Q: The target is a thioesterase from Gemmatimonadota, with this sequence: MDAYGHVNNTVLFRYFESARMAYFERCGFTGSYQRDRIGAILHSTSCRFRRPLFCPDTALVGTRVSDLGEDRLTMEYRVVSRAQNQTVAEGSAIIVSYDYTHDRKAPLPPAVREAILRIEG

The starting design is an 87-residue minibinder: QVTPKELEDFTIIVEEEMKESDNKWMMYQLKQILEAMRDMIDRLEKEIEEGEDDDEDLKEALEKMEENYEDLKKILKEMEEVMAKNQ

Backbone model:
Amino acid sequence: MDAYGHVNNTVLFRYFESARMAYFERCGFTGSYQRDRIGAILHSTSCRFRRPLFCPDTALVGTRVSDLGEDRLTMEYRVVSRAQNQTVAEGSAIIVSYDYTHDRKAPLPPAVREAILRIEG
Amino acid sequence: QVTPKELEDFTIIVEEEMKESDNKWMMYQLKQILEAMRDMIDRLEKEIEEGEDDDEDLKEALEKMEENYEDLKKILKEMEEVMAKNQ
């Protein structure tokens, strides 16, 4: 828990991961790992509750890339409860591009960077 | 499917069906967080009370933490009430 009300909630982090994986599939980061062993490492993540989330419900989890560096990117998340039709949580993550063959940080693959730029417009 | 207004600025959207176990896990984690926050608040109150300087930054941090504590406490209480009704 930090001074801004951010909490470690593993359920929300799992919801974020689902959205992150969908993003990585679309921008080609998943394929880059499979072909070249350059993939994503979750450096840090945070989340904050705004409202409770209950069962039964569907959580709509939105993500986007808000900052794009040479070897890292920042993702933002927002969770909307379908039943409440309101934001119930928000979060962010820092993702680092990593070379698993040589165990070091690596630049974002150019194709992935270009795809992210196209997705974000 | 209509994109909620609050997600209009987001470029990838996925759906997660909430499980009852997710609610129980969230509630458990919130209880642990609230206990830790209560302990931290108590320590900050003692430091301010025992300090010789009037530390306005520390008082502001305490006030913000108390607000967050009460907000999370309300969220947990509401989750508990809904879970009790669904039993």
């Amino acid at each position: 828990m930090d001074a801004y009300g951010h909490v470690n909630n593993t359920v929300l982090f799992r919801y974020f991961e689902s959205a992150r994986m969908a993003y990585f599939e679309r921008c080609g980061f998943t394929g880059s790992y499979q072909r070249d062993r350059i993939g994503a490492i979750l450096h840090s993540t945070s989340c904050r509750f705004r409202r409770p989330l209950f069962c039964p419900d569907t959580a709509l989890v939105g993500t986007r890339v808000s900052d794009l560096g040479e070897d890292r990117l920042t993702m933002e998340y927002r969770v909307v409860s379908r039943a409440q039709n309101q934001t119930v949580a928000e979060g962010s993550a820092i993702i680092v591009s990593y070379d698993y063959t040589h165990d070091r940080k690596a630049p974002l693959p150019p194709a992935v960077r270009e795809a992210i730029l196209r997705i974000e417009g | 499917q209509v994109t909620p207004k609050e997600l209009e600025d987001f470029t990838i959207i996925v759906e997660e069906e909430m499980k009852e176990s997710d609610n129980k896990w969230m509630m458990y984690q919130l209880k642990q967080i609230l206990e830790a926050m209560r302990d931290m608040i108590d320590r900050l109150e003692k430091e301010i009370e025992e300090g010789e300087d009037d530390d306005e930054d520390l008082k502001e941090a305490l006030e913000k933490m108390e607000e967050n504590y009460e907000d999370l406490k309300k969220i947990l209480k509401e989750m508990e009430e809904v879970m009790a009704k669904n039993q």

How does it sit on the target?

A: The binder's strand, around residues 11 to 17, pairs backbone to backbone with target A59, V61 and T63, and the loop before it lies across the target's sheet. Its first helix runs past target V7 to Y15, while its second covers target F49 to F54. All structures and changes in binding described here are predictions, not measurements. Each mutant is compared with the reference, meaning the best design so far.

Q: What does the swap V82L do in the binder's second helix?

A: Predicted binding is about the same. Leucine rests against target F54 as valine does, and binder M83 joins that contact without evident benefit. The starting design remains the reference.

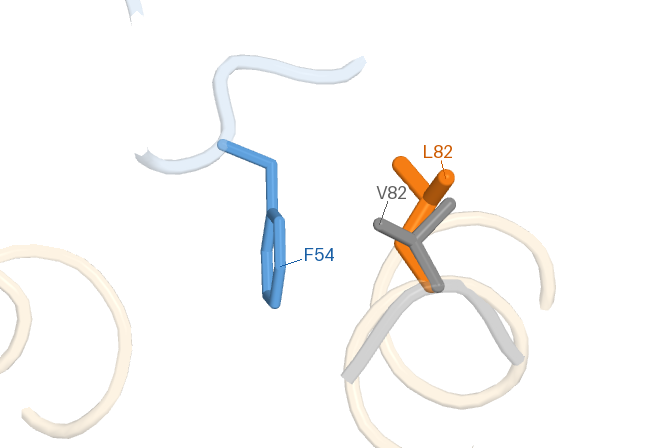
V82L beside target F54, with the old side chain gray, the new one orange and target residues blue. Here and below, any dashes link polar atoms that lie close in one sampled model; the discussion ignores those that don't recur across predictions.

Q: What about F10D, in the loop before the strand?

A: Predicted binding is weaker, so the swap is dropped. The phenylalanine ring spans target G62 to R64 and E76 to R78, whereas aspartate reaches only G62 and T63. A short, charged group is probably a poor cover for this face of the sheet.

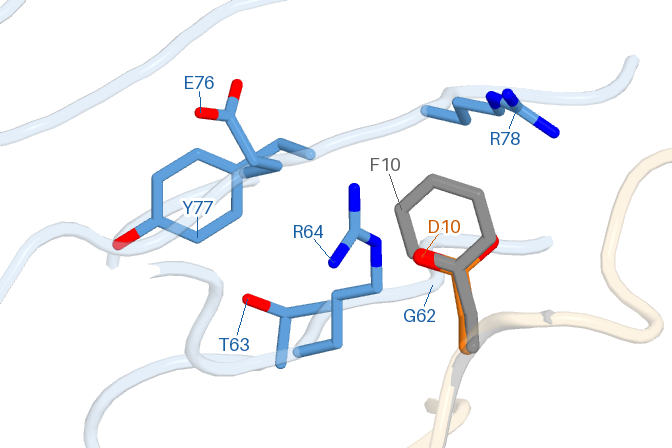
F10D with target G62 to R64 and E76 to R78.

Q: How do E16L in the strand and L30G in the first helix fare together?

A: The mutant ranks level with the reference, and neither swap is kept. Leucine at 16 gives up a hydrogen bond to target S18 but adds nonpolar contact with A59 and V61. Glycine at 30 loses the contact with target F49. The swaps could each be harmless, or they could offset one another.

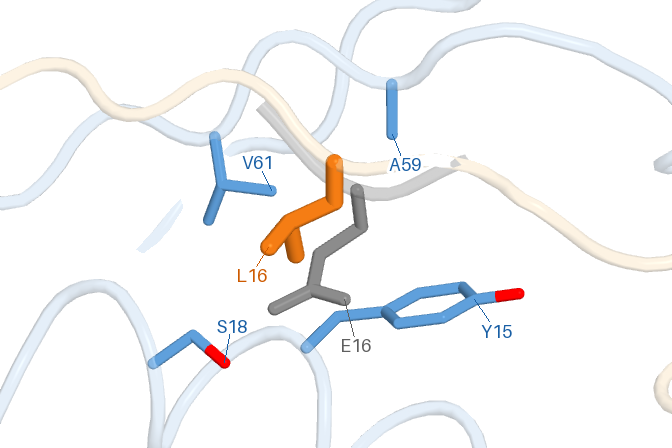
E16L with target Y15, S18, A59 and V61.

Q: And F10L?

A: Predicted affinity is essentially unchanged, and phenylalanine stays. Leucine lets go of target E76 and Y77 but, unlike aspartate, still reaches R64 and R78. Binder D9 also gains a salt bridge to target R78. This suggests that position 10 needs hydrophobic bulk more than an aromatic ring.

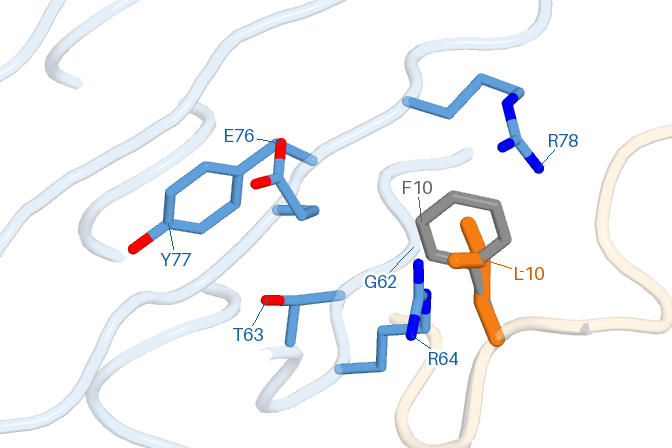
F10L with target G62 to R64 and E76 to R78.

Q: What happens with T11P, where the strand begins?

A: Computed binding holds steady, so the reference stands. Proline has neither a backbone NH nor a hydroxyl, and threonine's hydrogen bonds to target T63 and E120 disappear. It still lies against target I119 and E120, and a new backbone hydrogen bond to target R26 may compensate.

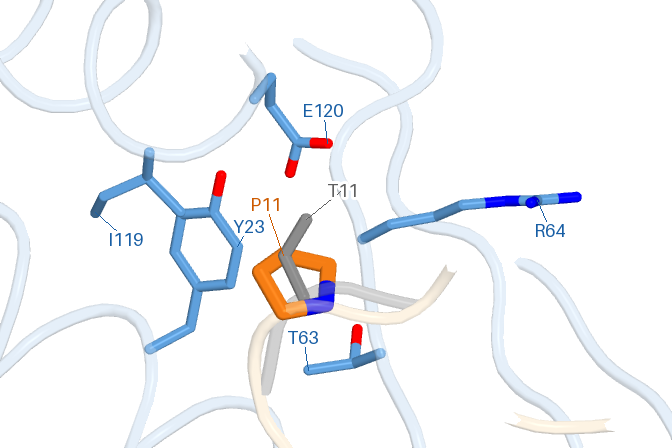
T11P with target Y23, T63, R64, I119 and E120.

Q: What does D22M do in the first helix?

A: It ranks lower and is set aside. Methionine keeps the contact with target V11 but cannot reproduce aspartate's salt bridge to R14 or hydrogen bond to Y15. Binder N23 and Q29 lose hydrogen bonds too, so the aspartate may help seat this stretch of helix.

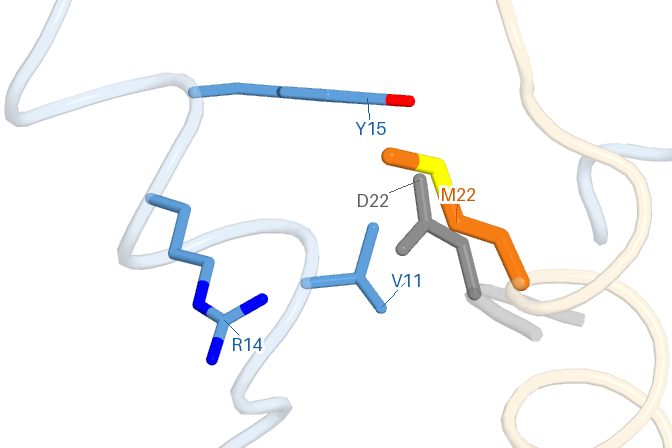
D22M with target V11, R14 and Y15.

Q: And M18V, in the loop after the strand?

A: Predicted binding is stronger, and this mutant becomes the reference. Valine keeps the backbone pairing with target D57 and the contacts with L53 and C55, while trading contact with F54 for contact with D57. A compact, branched side chain may steady the loop, though the contacts alone give no clear reason.

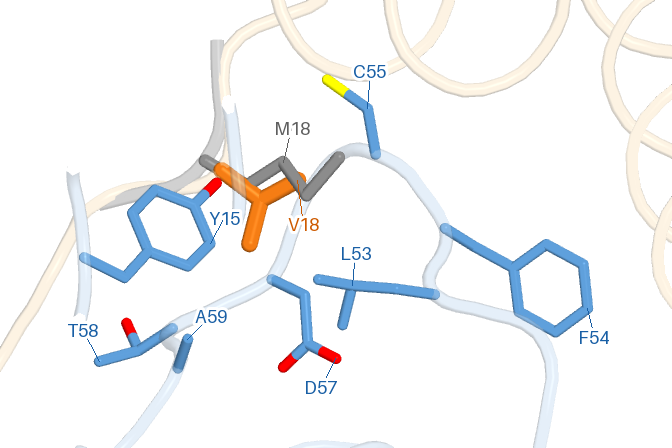
M18V with target L53, F54, C55, D57 and their neighbours.

Q: With V18 in place, what does L30D do?

A: Computed binding goes down, so leucine stays. Aspartate forms a hydrogen bond to target N9 but leaves F49. Glycine also loses F49, with no net penalty alongside E16L, so the cost here may come from putting a charge near a nonpolar patch.

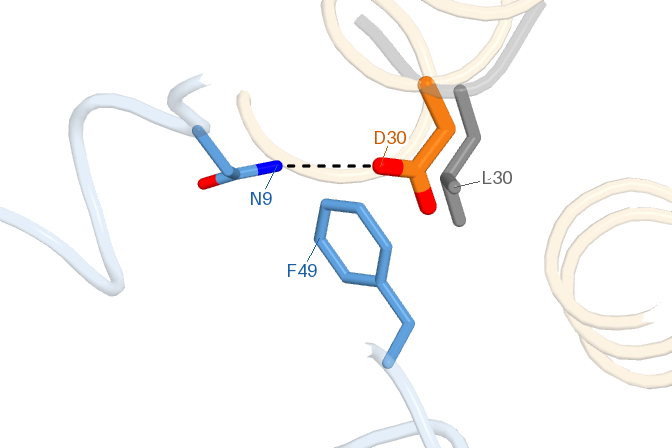
L30D with target N9 and F49.

Q: How about I75S, in the second helix?

A: That is a predicted loss, and it is not kept. Isoleucine lies along target F49, R50, R51 and P52, while serine reaches only P52. The small polar side chain probably leaves too much of that surface uncovered.

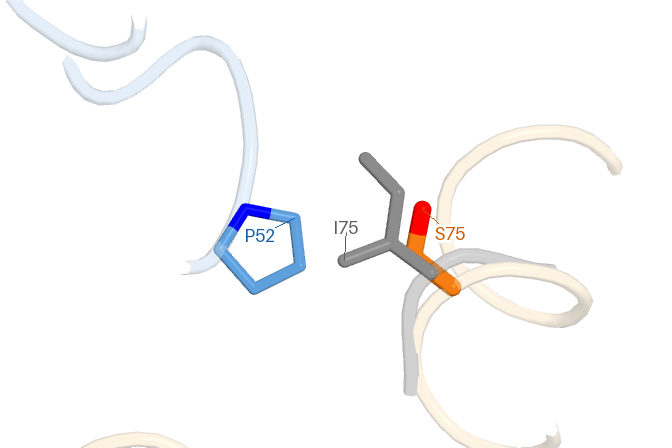
I75S near target P52, with the old binder laid onto the new pose.

Q: What comes of combining E15D and V82H?

A: Predicted affinity is higher, and both swaps join V18 in the reference. Aspartate keeps glutamate's salt bridge to target R82 and its contacts with T58 and L60. Histidine meets target F54 as valine does. With the same partners on both sides of the change, the contacts do not explain the gain, and neither swap can be credited alone.

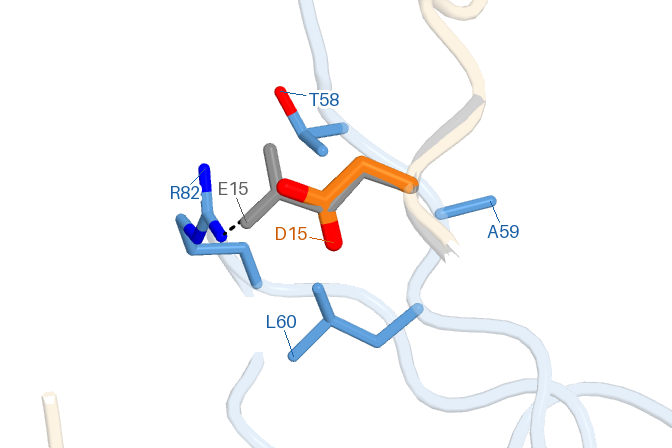
E15D with target T58, A59, L60 and R82.

Q: What does I12G do in the strand?

A: The ranking hardly moves, and isoleucine is retained. Glycine loses the side-chain contacts with target A22, Y23 and R26, but the backbone pairing with T63 survives. Binder T11 also gains a backbone hydrogen bond to target R26. The main chain seems to matter more here than the side chain.

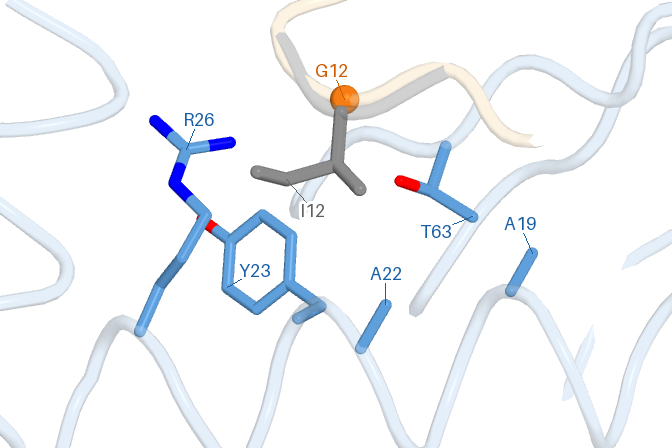
I12G with target A19, A22, Y23, R26 and T63.

Q: And I33D, in the first helix?

A: Computed binding goes up, and D33 is carried into the reference. Aspartate still touches target V7 and adds a hydrogen bond to the backbone of N8, plausibly giving that loop a polar partner that isoleucine cannot supply. In the second helix, binder K64 and L72 gain contacts with target Y4 and V7 respectively, which may contribute.

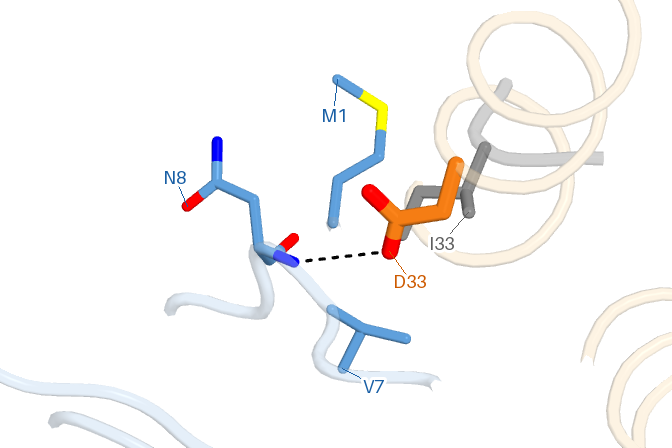
I33D with target M1, V7 and N8.

Q: How does T11G compare with that reference?

A: Predicted binding is much the same, so threonine stays. Glycine loses the hydrogen bonds to target T63 and E120 and only grazes R26, T63 and I119. Together with the proline result, this suggests that threonine's bonds add little overall.

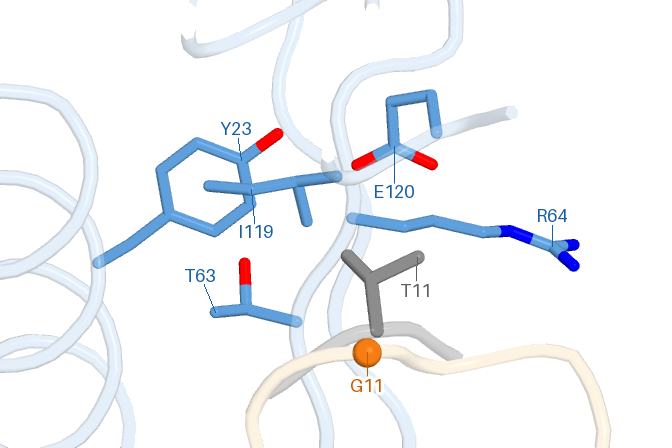
T11G with target Y23, T63, R64, I119 and E120.

Q: What about A36E, further along the first helix?

A: There is no clear predicted gain or loss, and the swap is left out. Alanine has no consistent target partner, and glutamate merely brushes target M1, as fits a position at the rim of the interface.

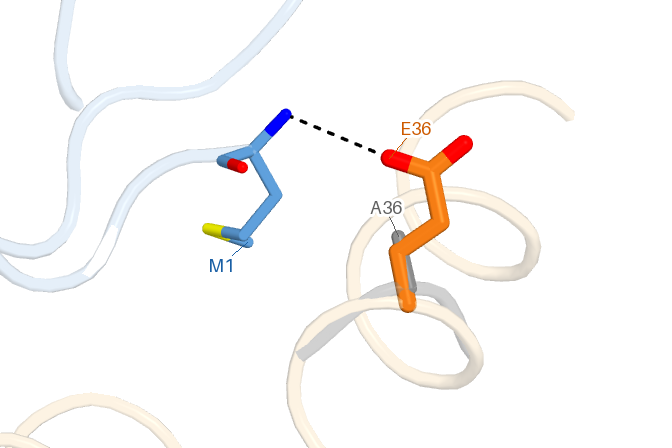
A36E near target M1.

Q: What does D22I do?

A: Predicted binding is far weaker, and aspartate stays. Isoleucine contacts target V11 and L53, but the salt bridge to R14 is gone, and binder W25 loses its hold on target T10 and V11. Both hydrophobic replacements point to the value of the charge pair. Isoleucine's branching close to the backbone may also fit this helix less well than methionine does.

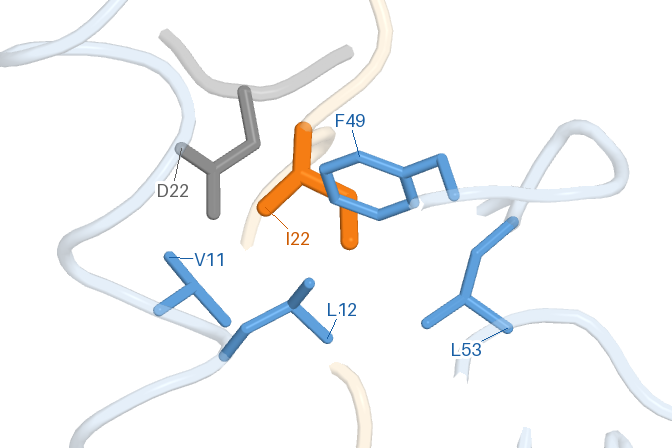
D22I with target V11, L12, F49 and L53, the old binder laid onto the new pose.

Q: And I12G, now that the reference carries D33?

A: Again it ranks about level and is not adopted. The side-chain contacts with target A22, Y23 and R26 vanish, the backbone stays paired with target T63, and binder T11 again bonds to target R26. The tolerance holds in both backgrounds.

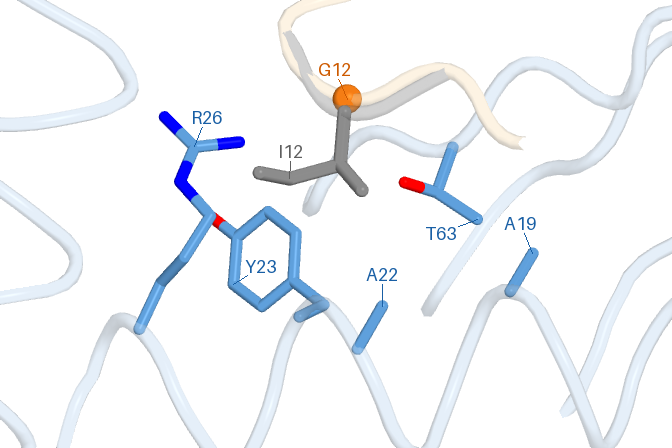
I12G with target A19, A22, Y23, R26 and T63.

Q: How does Q29N fare in the first helix?

A: Predicted affinity barely shifts, leaving the reference as it is. The shorter amide keeps the contact with target N9 and the hydrogen bonding to T10. Nearby changes may balance out: binder W25 loses target T10 and V11, while binder D22 and M26 gain hydrogen bonds to target Y15 and N9 respectively.

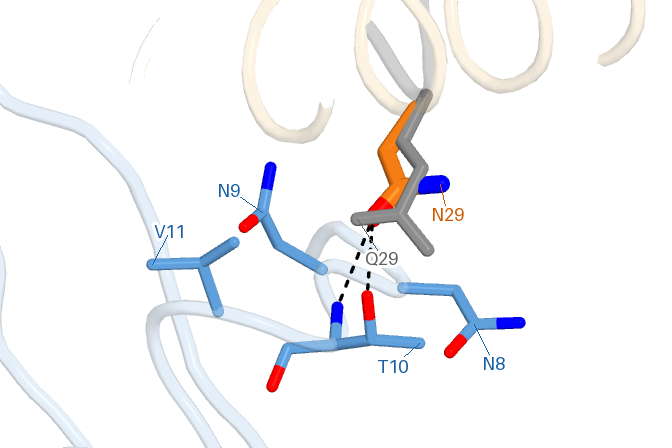
Q29N with target N8, N9, T10 and V11.

Q: What about N23Y, in the same helix?

A: Computed binding is about even, so asparagine remains. Tyrosine gives up the hydrogen bond to the backbone of target L53 and instead lies against L53, F54 and C55. The broader contact may make up for the missing bond.

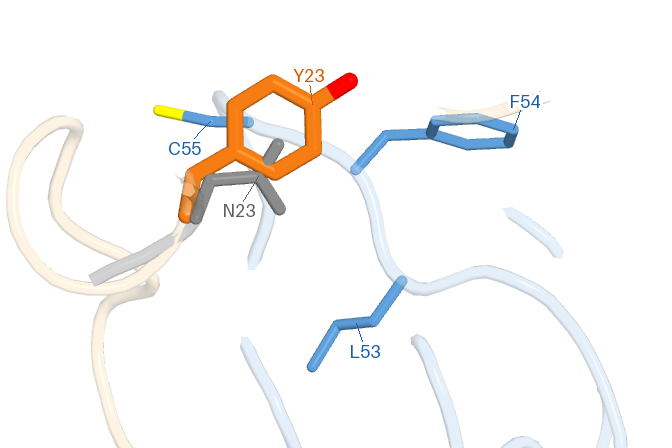
N23Y with target L53, F54 and C55.

Q: And E20R together with Q29N?

A: The pair ranks alongside the reference, and neither is taken forward. Position 20, early in the first helix, only skims target C55 with either charge. Asparagine at 29 behaves as it does alone, keeping target N9 and T10, so the charge reversal appears to matter little.

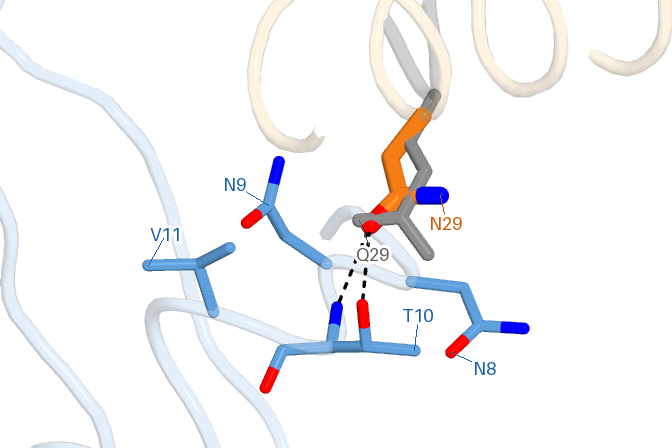
Q29N with target N8 to V11.

Q: Which design comes out best overall?

A: The one carrying E15D, M18V, I33D and V82H. It ranks far higher than the start, and its interface is predicted with confidence. Its sequence is: QVTPKELEDFTIIVDEEVKESDNKWMMYQLKQDLEAMRDMIDRLEKEIEEGEDDDEDLKEALEKMEENYEDLKKILKEMEEHMAKNQ

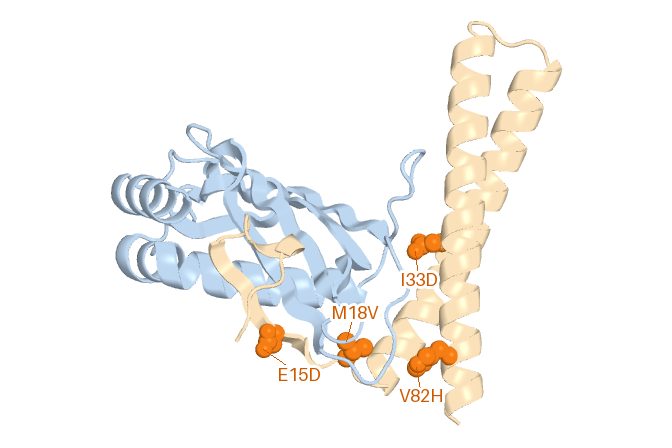
The whole final complex, with the target pale blue, the binder pale orange and the side chains that differ from the start as orange spheres.

Q: What does this target want from a binder, then?

A: The predictions favor a strand paired with the edge of the target's sheet, supported by a few well-matched side chains. The clearest is binder D22, an acid facing target R14. Binder position 10 needs hydrophobic bulk, phenylalanine or leucine, over the sheet, and position 75 does better with isoleucine than serine along target F49 to P52. Predicted gains come from a compact valine at 18, an aspartate at 33 that bonds to the backbone of target N8, and binder D15 and H82 taken as a pair, facing target R82 and F54.

Binder positions 11, 12, 20, 23 and 36 tolerate the swaps tried, and either amide serves at 29, so a visible contact is not always an important one. The predictions argue against aspartate at 10 or 30, a small polar residue at 75 and, above all, a hydrophobic replacement for the aspartate at 22.